# Fitting a nanobody to a mixed aromatic and polar surface

This site on a putative pyridoxamine 5'-phosphate oxidase domain-containing protein from Paenibacillus poses a chemical problem: greasy side chains sit among charged and polar ones. A binder has to cover the former without stranding the latter away from water or a partner.

Target sequence: MSILNERIQALLQDSGTAKVLATVDKQGLPHIVSDPSISVNNEGQIIYLELIETSQSNVNLVNSIWFKRKVAIHLSKGEESYQIKGYPAYSVICGPVFEHYYKLSLERNPEFDLSTVWIIEADEITDDTYAARKNKEREKHPLITHLDRLAK

Starting nanobody: EVQLVESGGGLVQPGGSLRLSCAASGFTFSIYWMSWVRQAPGKGLEWVATIQSSGDFSDYVDSVKGRFTISRDNAKKSLYLQMNSLRAEDTAVYYCAKIEFATYGDPSFYRGQGTLVTVSS

A model of the two together, with the target as the first chain:
């Protein structure tokens, strides 16, 4: 079952959420794409629709099986920020699921020619909101402060 | 049933050439990206090359770039690896691999029995 809570699934369903996919190549070099159409299915799996078969993101996803590369997805809206880490679990390139997403891609832009539906399973979530992260730091390390670096 | 049958391996001297073949059956070959992987004695699997479904794009591990060429013939359901300027470190069993679903974070692929390439003086 998915580790995505209701709020994160709502953010993934929201086209107003800023959504970024990070992948890594065979040397470990990161690659980033911004794609507001990144979504979640009813099984709580993240859906990434690859439109360019030869893109670096798609090459990285295809080859992740050989290099054991995970992926990261960053979500932000307003002051909320989350990092999701996971792995490509399935690629769908034909059949009814592919046809469904192909048609959805055409609704976004009639020139789109969907290459691959990537199904990504999340295995780690971090609340990256500044307040949440700073409060957690203060609880564990209450003496960390940097204001004294400004004093004379 | 997915079947992949590698052939073309053998004994060759350093600097020599070999061409590996893979006959595929039991799936729609033309829509899948395919890979060659290899396993040297006592080592794990190493990725060698990947080719896009129609053959318009390919990529290689750095140690073989410029020496090896992956290709495919979708009409013949066949995958190839042309290996030139062979070195002793290329000695391995070579496998044709169909990239498949990853399950629960584990890599998934089909491969054949492999074909042995030995590069030796």
């Amino acid at each position: 079952m998915s580790i995505l809570n209701e709020r994160i699934q709502a953010l993934l369903q929201d086209s107003g959420t800023a959504k970024v996919l990070a992948t890594v190549d065979k040397q470990g070099l990161p690659h980033i794409v911004s794609d507001p159409s990144i979504s979640v299915n009813n099984e709580g799996q993240i859906i990434y629709l690859e439109l360019i078969e030869t893109s670096q993101s798609n090459v990285n996803l295809v080859n992740s099986i050989w290099f054991k590369r995970k992926v990261a997805i960053h979500l932000s809206k307003g002051e909320e920020s989350y990092q999701i880490k996971g792995y490509p679990a399935y690629s769908v390139i034909c059949g009814p699921v592919f046809e469904h997403y192909y048609k959805l891609s055409l609704e976004r832009n009639p020139e789109f020619d969907l290459s691959t539906v990537w199904i990504i399973e999340a295995d780690e979530i971090t609340d990256d909101t500044y307040a949440a992260r700073k409060n957690k730091e203060r609880e564990k390390h209450p003496l960390i402060t940097h204001l004294d670096r400004l004093a004379k | 049933e997915v079947q992949l049958v590698e052939s073309g391996g053998g004994l060759v001297q350093p600097g020599g050439s070999l061409r590996l073949s893979c006959a595929a059956s039991g799936f729609t070959f033309s829509i899948y990206w395919m890979s060659w992987v290899r396993q040297a004695p006592g080592k794990g699997l190493e990725w060698v090359a990947t080719i896009q479904s129609s053959g318009d794009f390919s990529d290689y591990v750095d140690s073989v770039k410029g020496r090896f060429t992956i290709s495919r013939d979708n009409a013949k359901k066949s995958l190839y690896l042309q290996m030139n300027s062979l070195r002793a470190e290329d000695t391995a069993v070579y496998y044709c691999a169909k990239i498949e679903f990853a399950t629960y974070g584990d890599p998934s692929f089909y491969r054949g029995q492999g074909t042995l390439v030995t590069v030796s003086s």

All structures and binding effects here were computed, not measured in a laboratory. Residues are numbered sequentially along each chain rather than by an antibody scheme, and every mutation was in the nanobody.

## CDR1 and CDR3 around the target's helical patch

Round 1 made Pro107→Tyr in CDR3, where proline rested against target Ile65. Taken alone, this variant was predicted to bind about as tightly as the starting design, which remained the current lead. Tyrosine touched the same isoleucine, so its larger ring apparently added little.

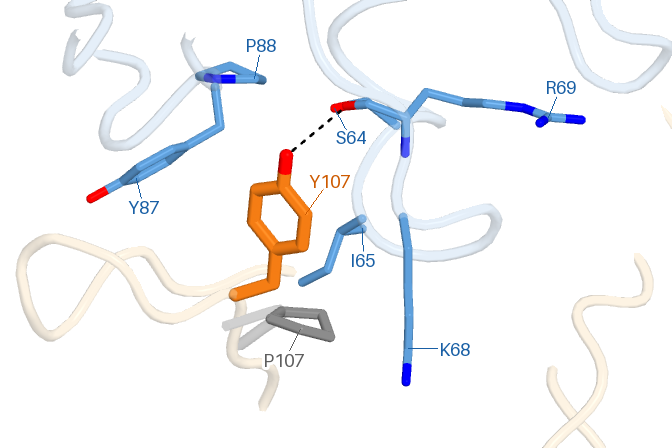
Pro107→Tyr near target Ile65 and Tyr87, with the old side chain gray, the new one orange and target residues blue. These views use one predicted model apiece and draw its polar contacts as dashes; a bond that most other predictions lack is treated as absent in the text.

Round 2 tried Ser35→Arg in CDR1, replacing a serine that touched and hydrogen-bonded to target Trp66. Following this mutation, modelled binding was weaker. No reliable pose emerged, but a long, charged side chain may be hard to bury beside that indole ring.

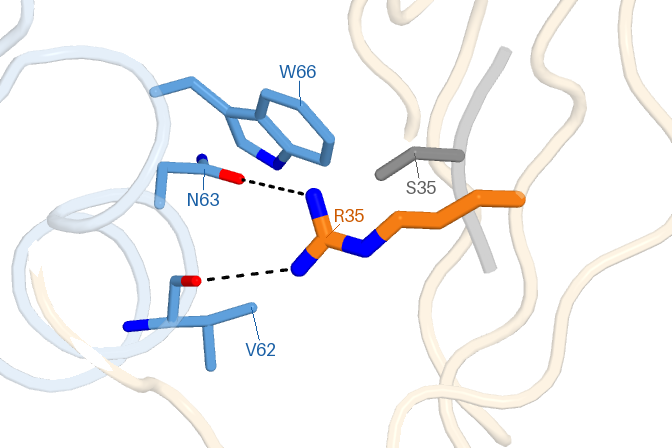
Ser35→Arg beside target Val62, Asn63 and Trp66.

Round 3 changed the same serine, Ser35→Phe, together with Thr103→Gly in CDR3, where threonine only grazed target Ala89. The predicted grip was far tighter, and this became the current lead.

Phe35 gave up the hydrogen bond and lay against target Val62 and Trp66, while Gly103 formed a backbone-to-backbone hydrogen bond with target Ala89. Binder Tyr60 also gained a backbone hydrogen bond to target Lys26, and binder Phe101 reached target Ser91. Filling a hydrophobic gap with a phenyl ring plausibly helped, though neither mutation was tested alone.

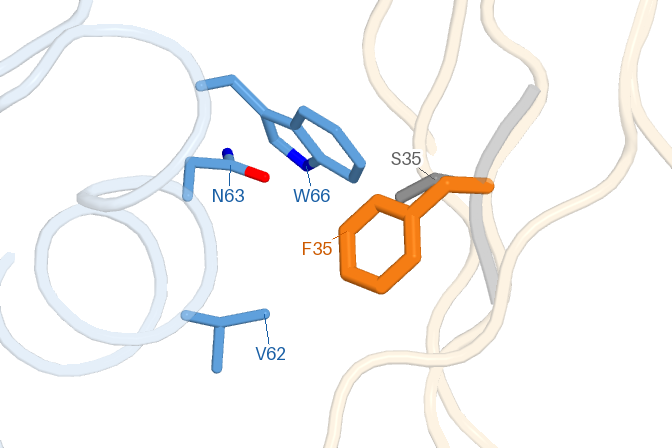
Ser35→Phe beside target Val62, Asn63 and Trp66.

## The loops facing target Glu53 and the nearby helix

Round 4 paired Trp33→Tyr in CDR1 with Phe109→Tyr in CDR3. The tryptophan hydrogen-bonded to target Glu53 and lay against it, Val59 and Val62, while the phenylalanine contacted target Trp66. Computed binding strength shrank sharply. Without a trustworthy pose, the contacts could not explain the loss.

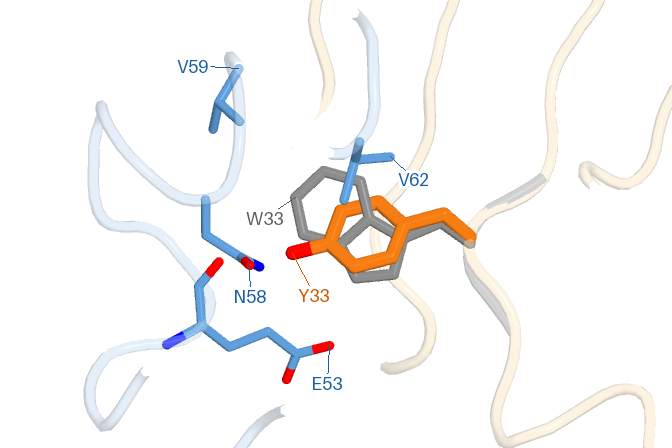
Trp33→Tyr laid onto the earlier design's pose, near target Glu53, Val59 and Val62.

Round 5 made Trp33→Tyr alone, replacing that same indole. The mutant was expected to bind far less avidly than the current lead. Tyrosine hydrogen-bonded to target Glu53 and Asn58 but kept only Val62 as a packing partner, and binder Tyr32 lost contact with target Ile93. Tryptophan's broad surface seemed to matter more than an extra hydrogen bond.

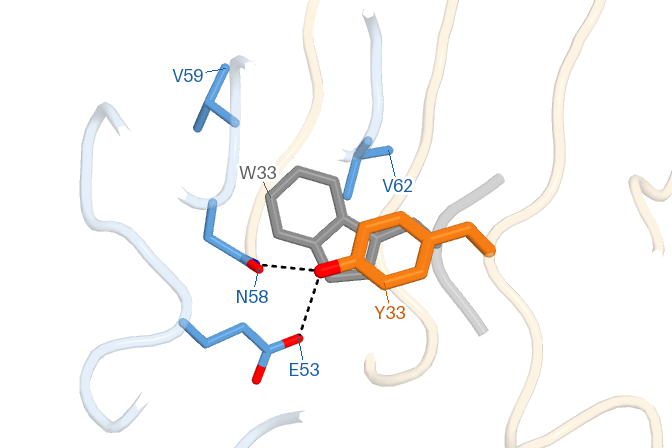
Trp33→Tyr with target Glu53, Asn58, Val59 and Val62.

Round 6 combined Gln52→Lys in CDR2 with Gly103→Val. Glutamine touched and hydrogen-bonded to target Glu53, and glycine held the backbone of target Ala89. The prediction: a much worse binder. No dependable pose was found. Lysine might fit poorly despite its complementary charge, or branched valine might strain the loop, but the two effects were not separated.

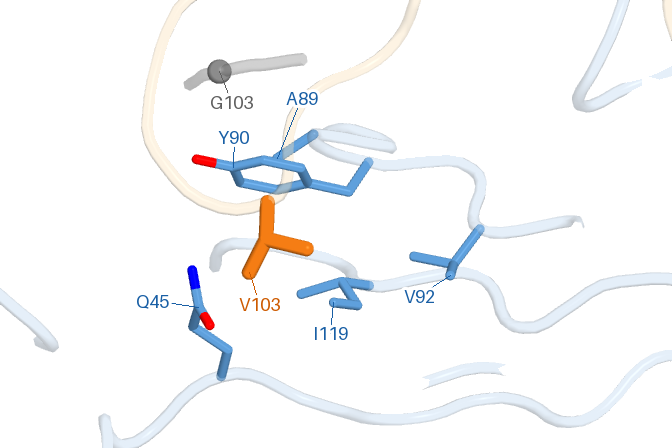
Gly103→Val laid onto the earlier design's pose, near target Ala89 and Tyr90.

Round 7 made Ser53→Thr and Phe57→Trp in CDR2. Serine hydrogen-bonded to target Glu53, while phenylalanine covered target Thr54 and Val59. Taken together, the mutations gave tighter predicted binding, and both entered the current lead.

Thr53 kept the hydrogen bond and added packing against the glutamate, Trp57 covered the same two residues as before, and binder Thr50 settled against target Asn63. Either larger side chain could have made the existing fit snugger.

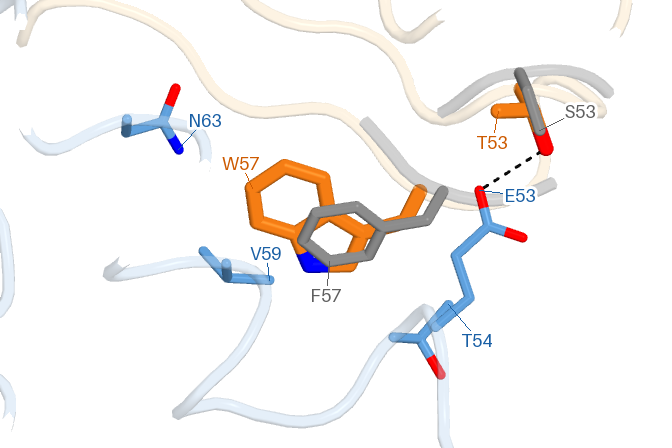
Phe57→Trp and Ser53→Thr with target Glu53, Thr54, Val59 and Asn63.

Round 8 tried Trp33→Arg, replacing the indole beside target Glu53, and Thr50→His in CDR2, where threonine touched and hydrogen-bonded to target Asn63. Following these mutations, the nanobody was modelled to bind far more weakly. Its pose was uncertain, though lost aromatic packing and crowding by histidine were both plausible causes.

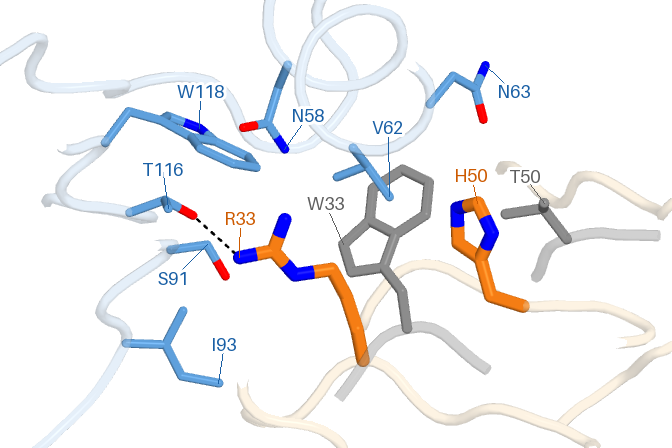
Trp33→Arg and Thr50→His with target Asn58, Val62, Asn63 and Trp118.

## CDR3 along the target's strands

Round 9 made Gly103→Arg at the backbone link to target Ala89. The computed grip was essentially no tighter or looser, so glycine stayed. Arginine found no stable partner, suggesting that this link was dispensable and hinting that Phe35 mattered more in round 3.

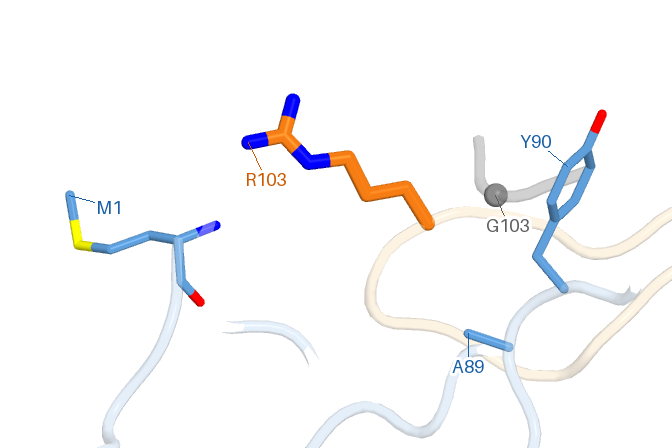
Gly103→Arg near target Ala89 and Tyr90.

Round 10 tried Gly105→Arg, where glycine made no lasting target contact. Predicted binding strength grew, making this the current lead. Arginine lay against target Tyr87 and Asp123 and formed a salt bridge with the aspartate, despite the nearby positive charge of target Lys70. Reaching this unused patch may have helped.

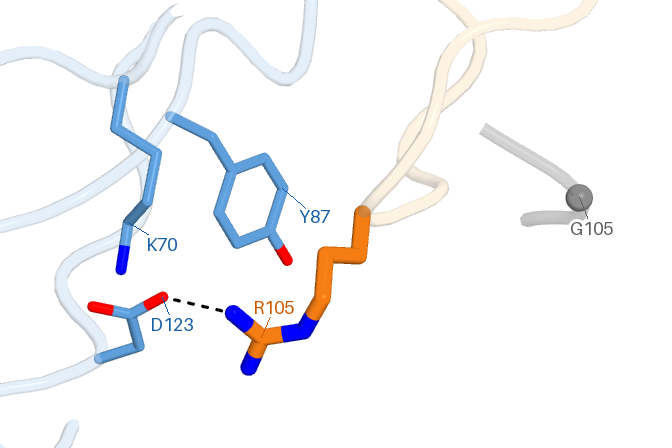
Gly105→Arg near target Lys70, Tyr87 and Asp123, with the old binder laid onto the new pose.

Round 11 reversed the charge of that salt-bridging residue with Arg105→Asp. The mutant was expected to bind much as the current lead did, and arginine was kept. Aspartate merely brushed target Tyr87, so the salt bridge could not readily explain the previous gain. Perhaps simply replacing a flexible glycine steadied the loop.

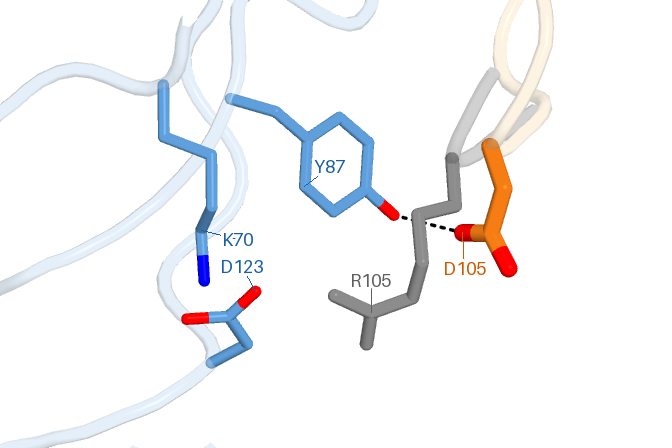
Arg105→Asp near target Lys70, Tyr87 and Asp123.

Round 12 paired Thr50→Leu with Phe101→Pro. Threonine hydrogen-bonded to target Asn63, and the CDR3 phenylalanine nestled among target Val62, Pro88, Tyr90, Ser91 and Trp118. The computed verdict: a far worse binder. There was no credible pose to inspect, but leucine lacks the hydroxyl and proline the aromatic ring, so either could have contributed.

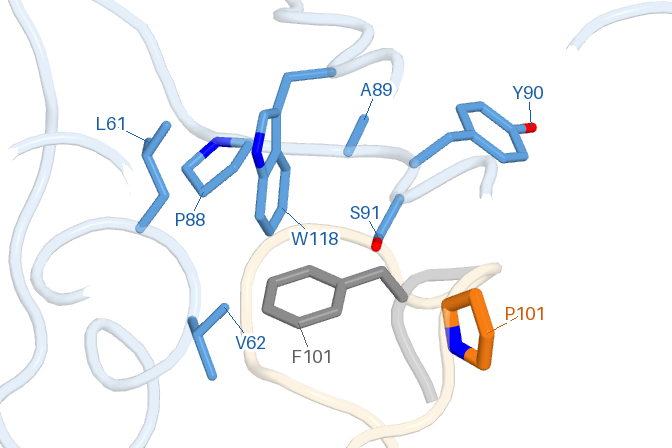
Phe101→Pro laid onto the earlier design's pose, among target Val62, Pro88, Tyr90 and Trp118.

Round 13 made Phe101→Pro in that same pocket, now with Tyr104→Leu, where tyrosine skimmed target Tyr87. Taken as a whole, the variant was predicted to bind less tightly than the current lead. Leu104 packed against target Tyr87, but Pro101 only grazed target Tyr90 and Ser91, and binder Trp57 lost target Thr54. The vacated pocket probably outweighed the new contact.

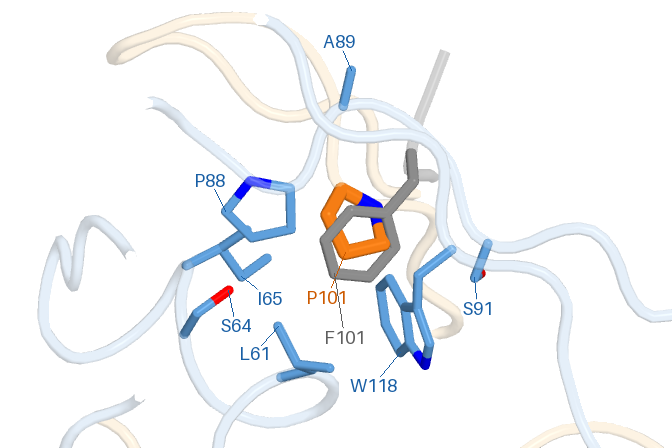
Phe101→Pro with target Pro88, Ala89, Ser91 and Trp118.

Round 14 made Arg105→Lys at the contact with target Tyr87 and Asp123. Following this swap, modelled binding was about as strong as before, and arginine again stayed. Lysine preserved the tyrosine packing and the salt bridge, consistent with a tolerant position.

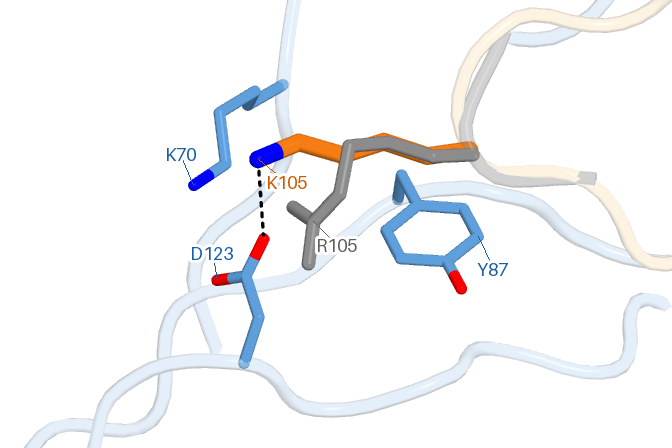
Arg105→Lys near target Lys70, Tyr87 and Asp123.

Round 15 combined Phe101→Leu with Arg105→Gly, changing the pocket-filling ring and the partner of target Asp123. The predicted grip was looser. Leucine retained only target Tyr90, glycine made no steady contact, and binder Trp57 again lost target Thr54. Since reverting to glycine undid an earlier gain, leucine's own cost remained unclear.

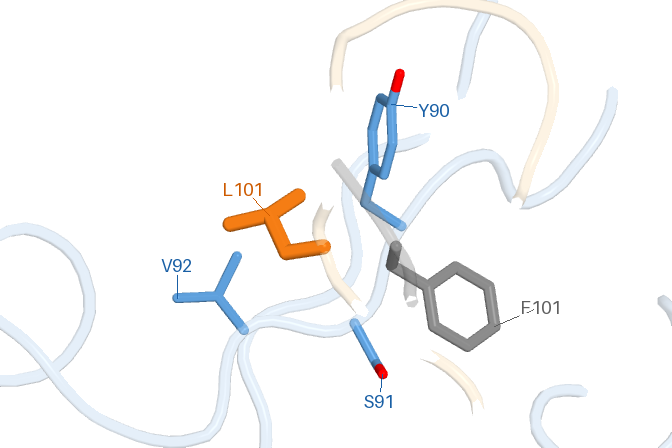
Phe101→Leu near target Tyr90, Ser91 and Val92, with the old binder laid onto the new pose.

## CDR2 beside target Asn63 and Lys26

Round 16 made Thr50→Gln and Asp59→Glu. Threonine packed against and hydrogen-bonded to target Asn63, while aspartate formed a salt bridge with target Lys26. Computed binding strength shrank greatly, so neither was kept.

Both polar links survived, Glu59 added a hydrogen bond to target Asn63, and binder Thr53 gained a backbone hydrogen bond to target Glu53. Only the packing at position 50 disappeared, so the contacts explained little of the loss. The longer side chains may have been awkward to accommodate.

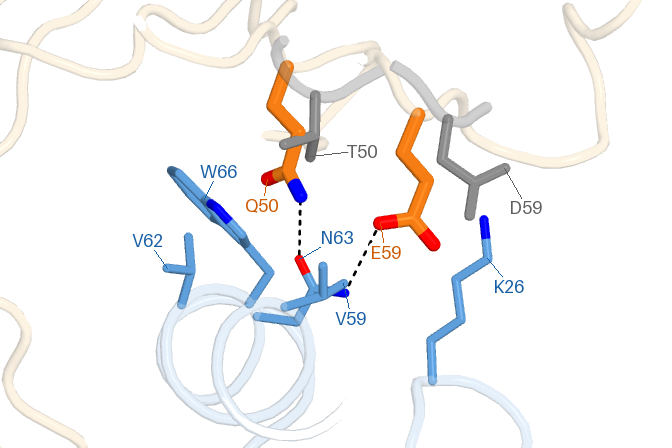
Thr50→Gln and Asp59→Glu with target Lys26, Asn63 and Trp66.

## The interface as a whole

The best design came from round 10 and was predicted to bind far better than the start. It carried Ser35→Phe, Ser53→Thr, Phe57→Trp, Thr103→Gly and Gly105→Arg.

Final nanobody: EVQLVESGGGLVQPGGSLRLSCAASGFTFSIYWMFWVRQAPGKGLEWVATIQTSGDWSDYVDSVKGRFTISRDNAKKSLYLQMNSLRAEDTAVYYCAKIEFAGYRDPSFYRGQGTLVTVSS

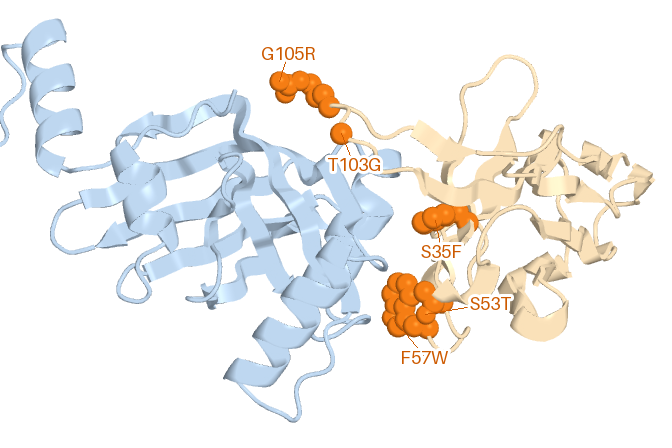
The final complex, with the target pale blue, the binder pale orange and side chains that differ from the start as orange spheres.

The predictions favored an aromatic core. Binder Phe35 joined Val37, Trp47, Ile99 and Phe109 around target Trp66, while binder Trp33 spanned target Glu53 and Val62, and binder Phe101 occupied the pocket beside target Tyr90. Of these, Trp33 had the clearest support from a single mutation.

Around that core, the preferred design used neutral hydrogen bonders at binder positions 52 and 53, tryptophan at 57, and short polar side chains at 50 and 59. Position 103 accepted glycine or arginine, and 107 proline or tyrosine. At 105, arginine outranked glycine, but lysine and aspartate served about as well as arginine.

The predictions argued against tyrosine at 33 and arginine at 35. From paired mutations only, they also discouraged enlarging Thr50 or removing the ring at 101. Extra hydrogen bonds did not rescue variants that gave up close packing.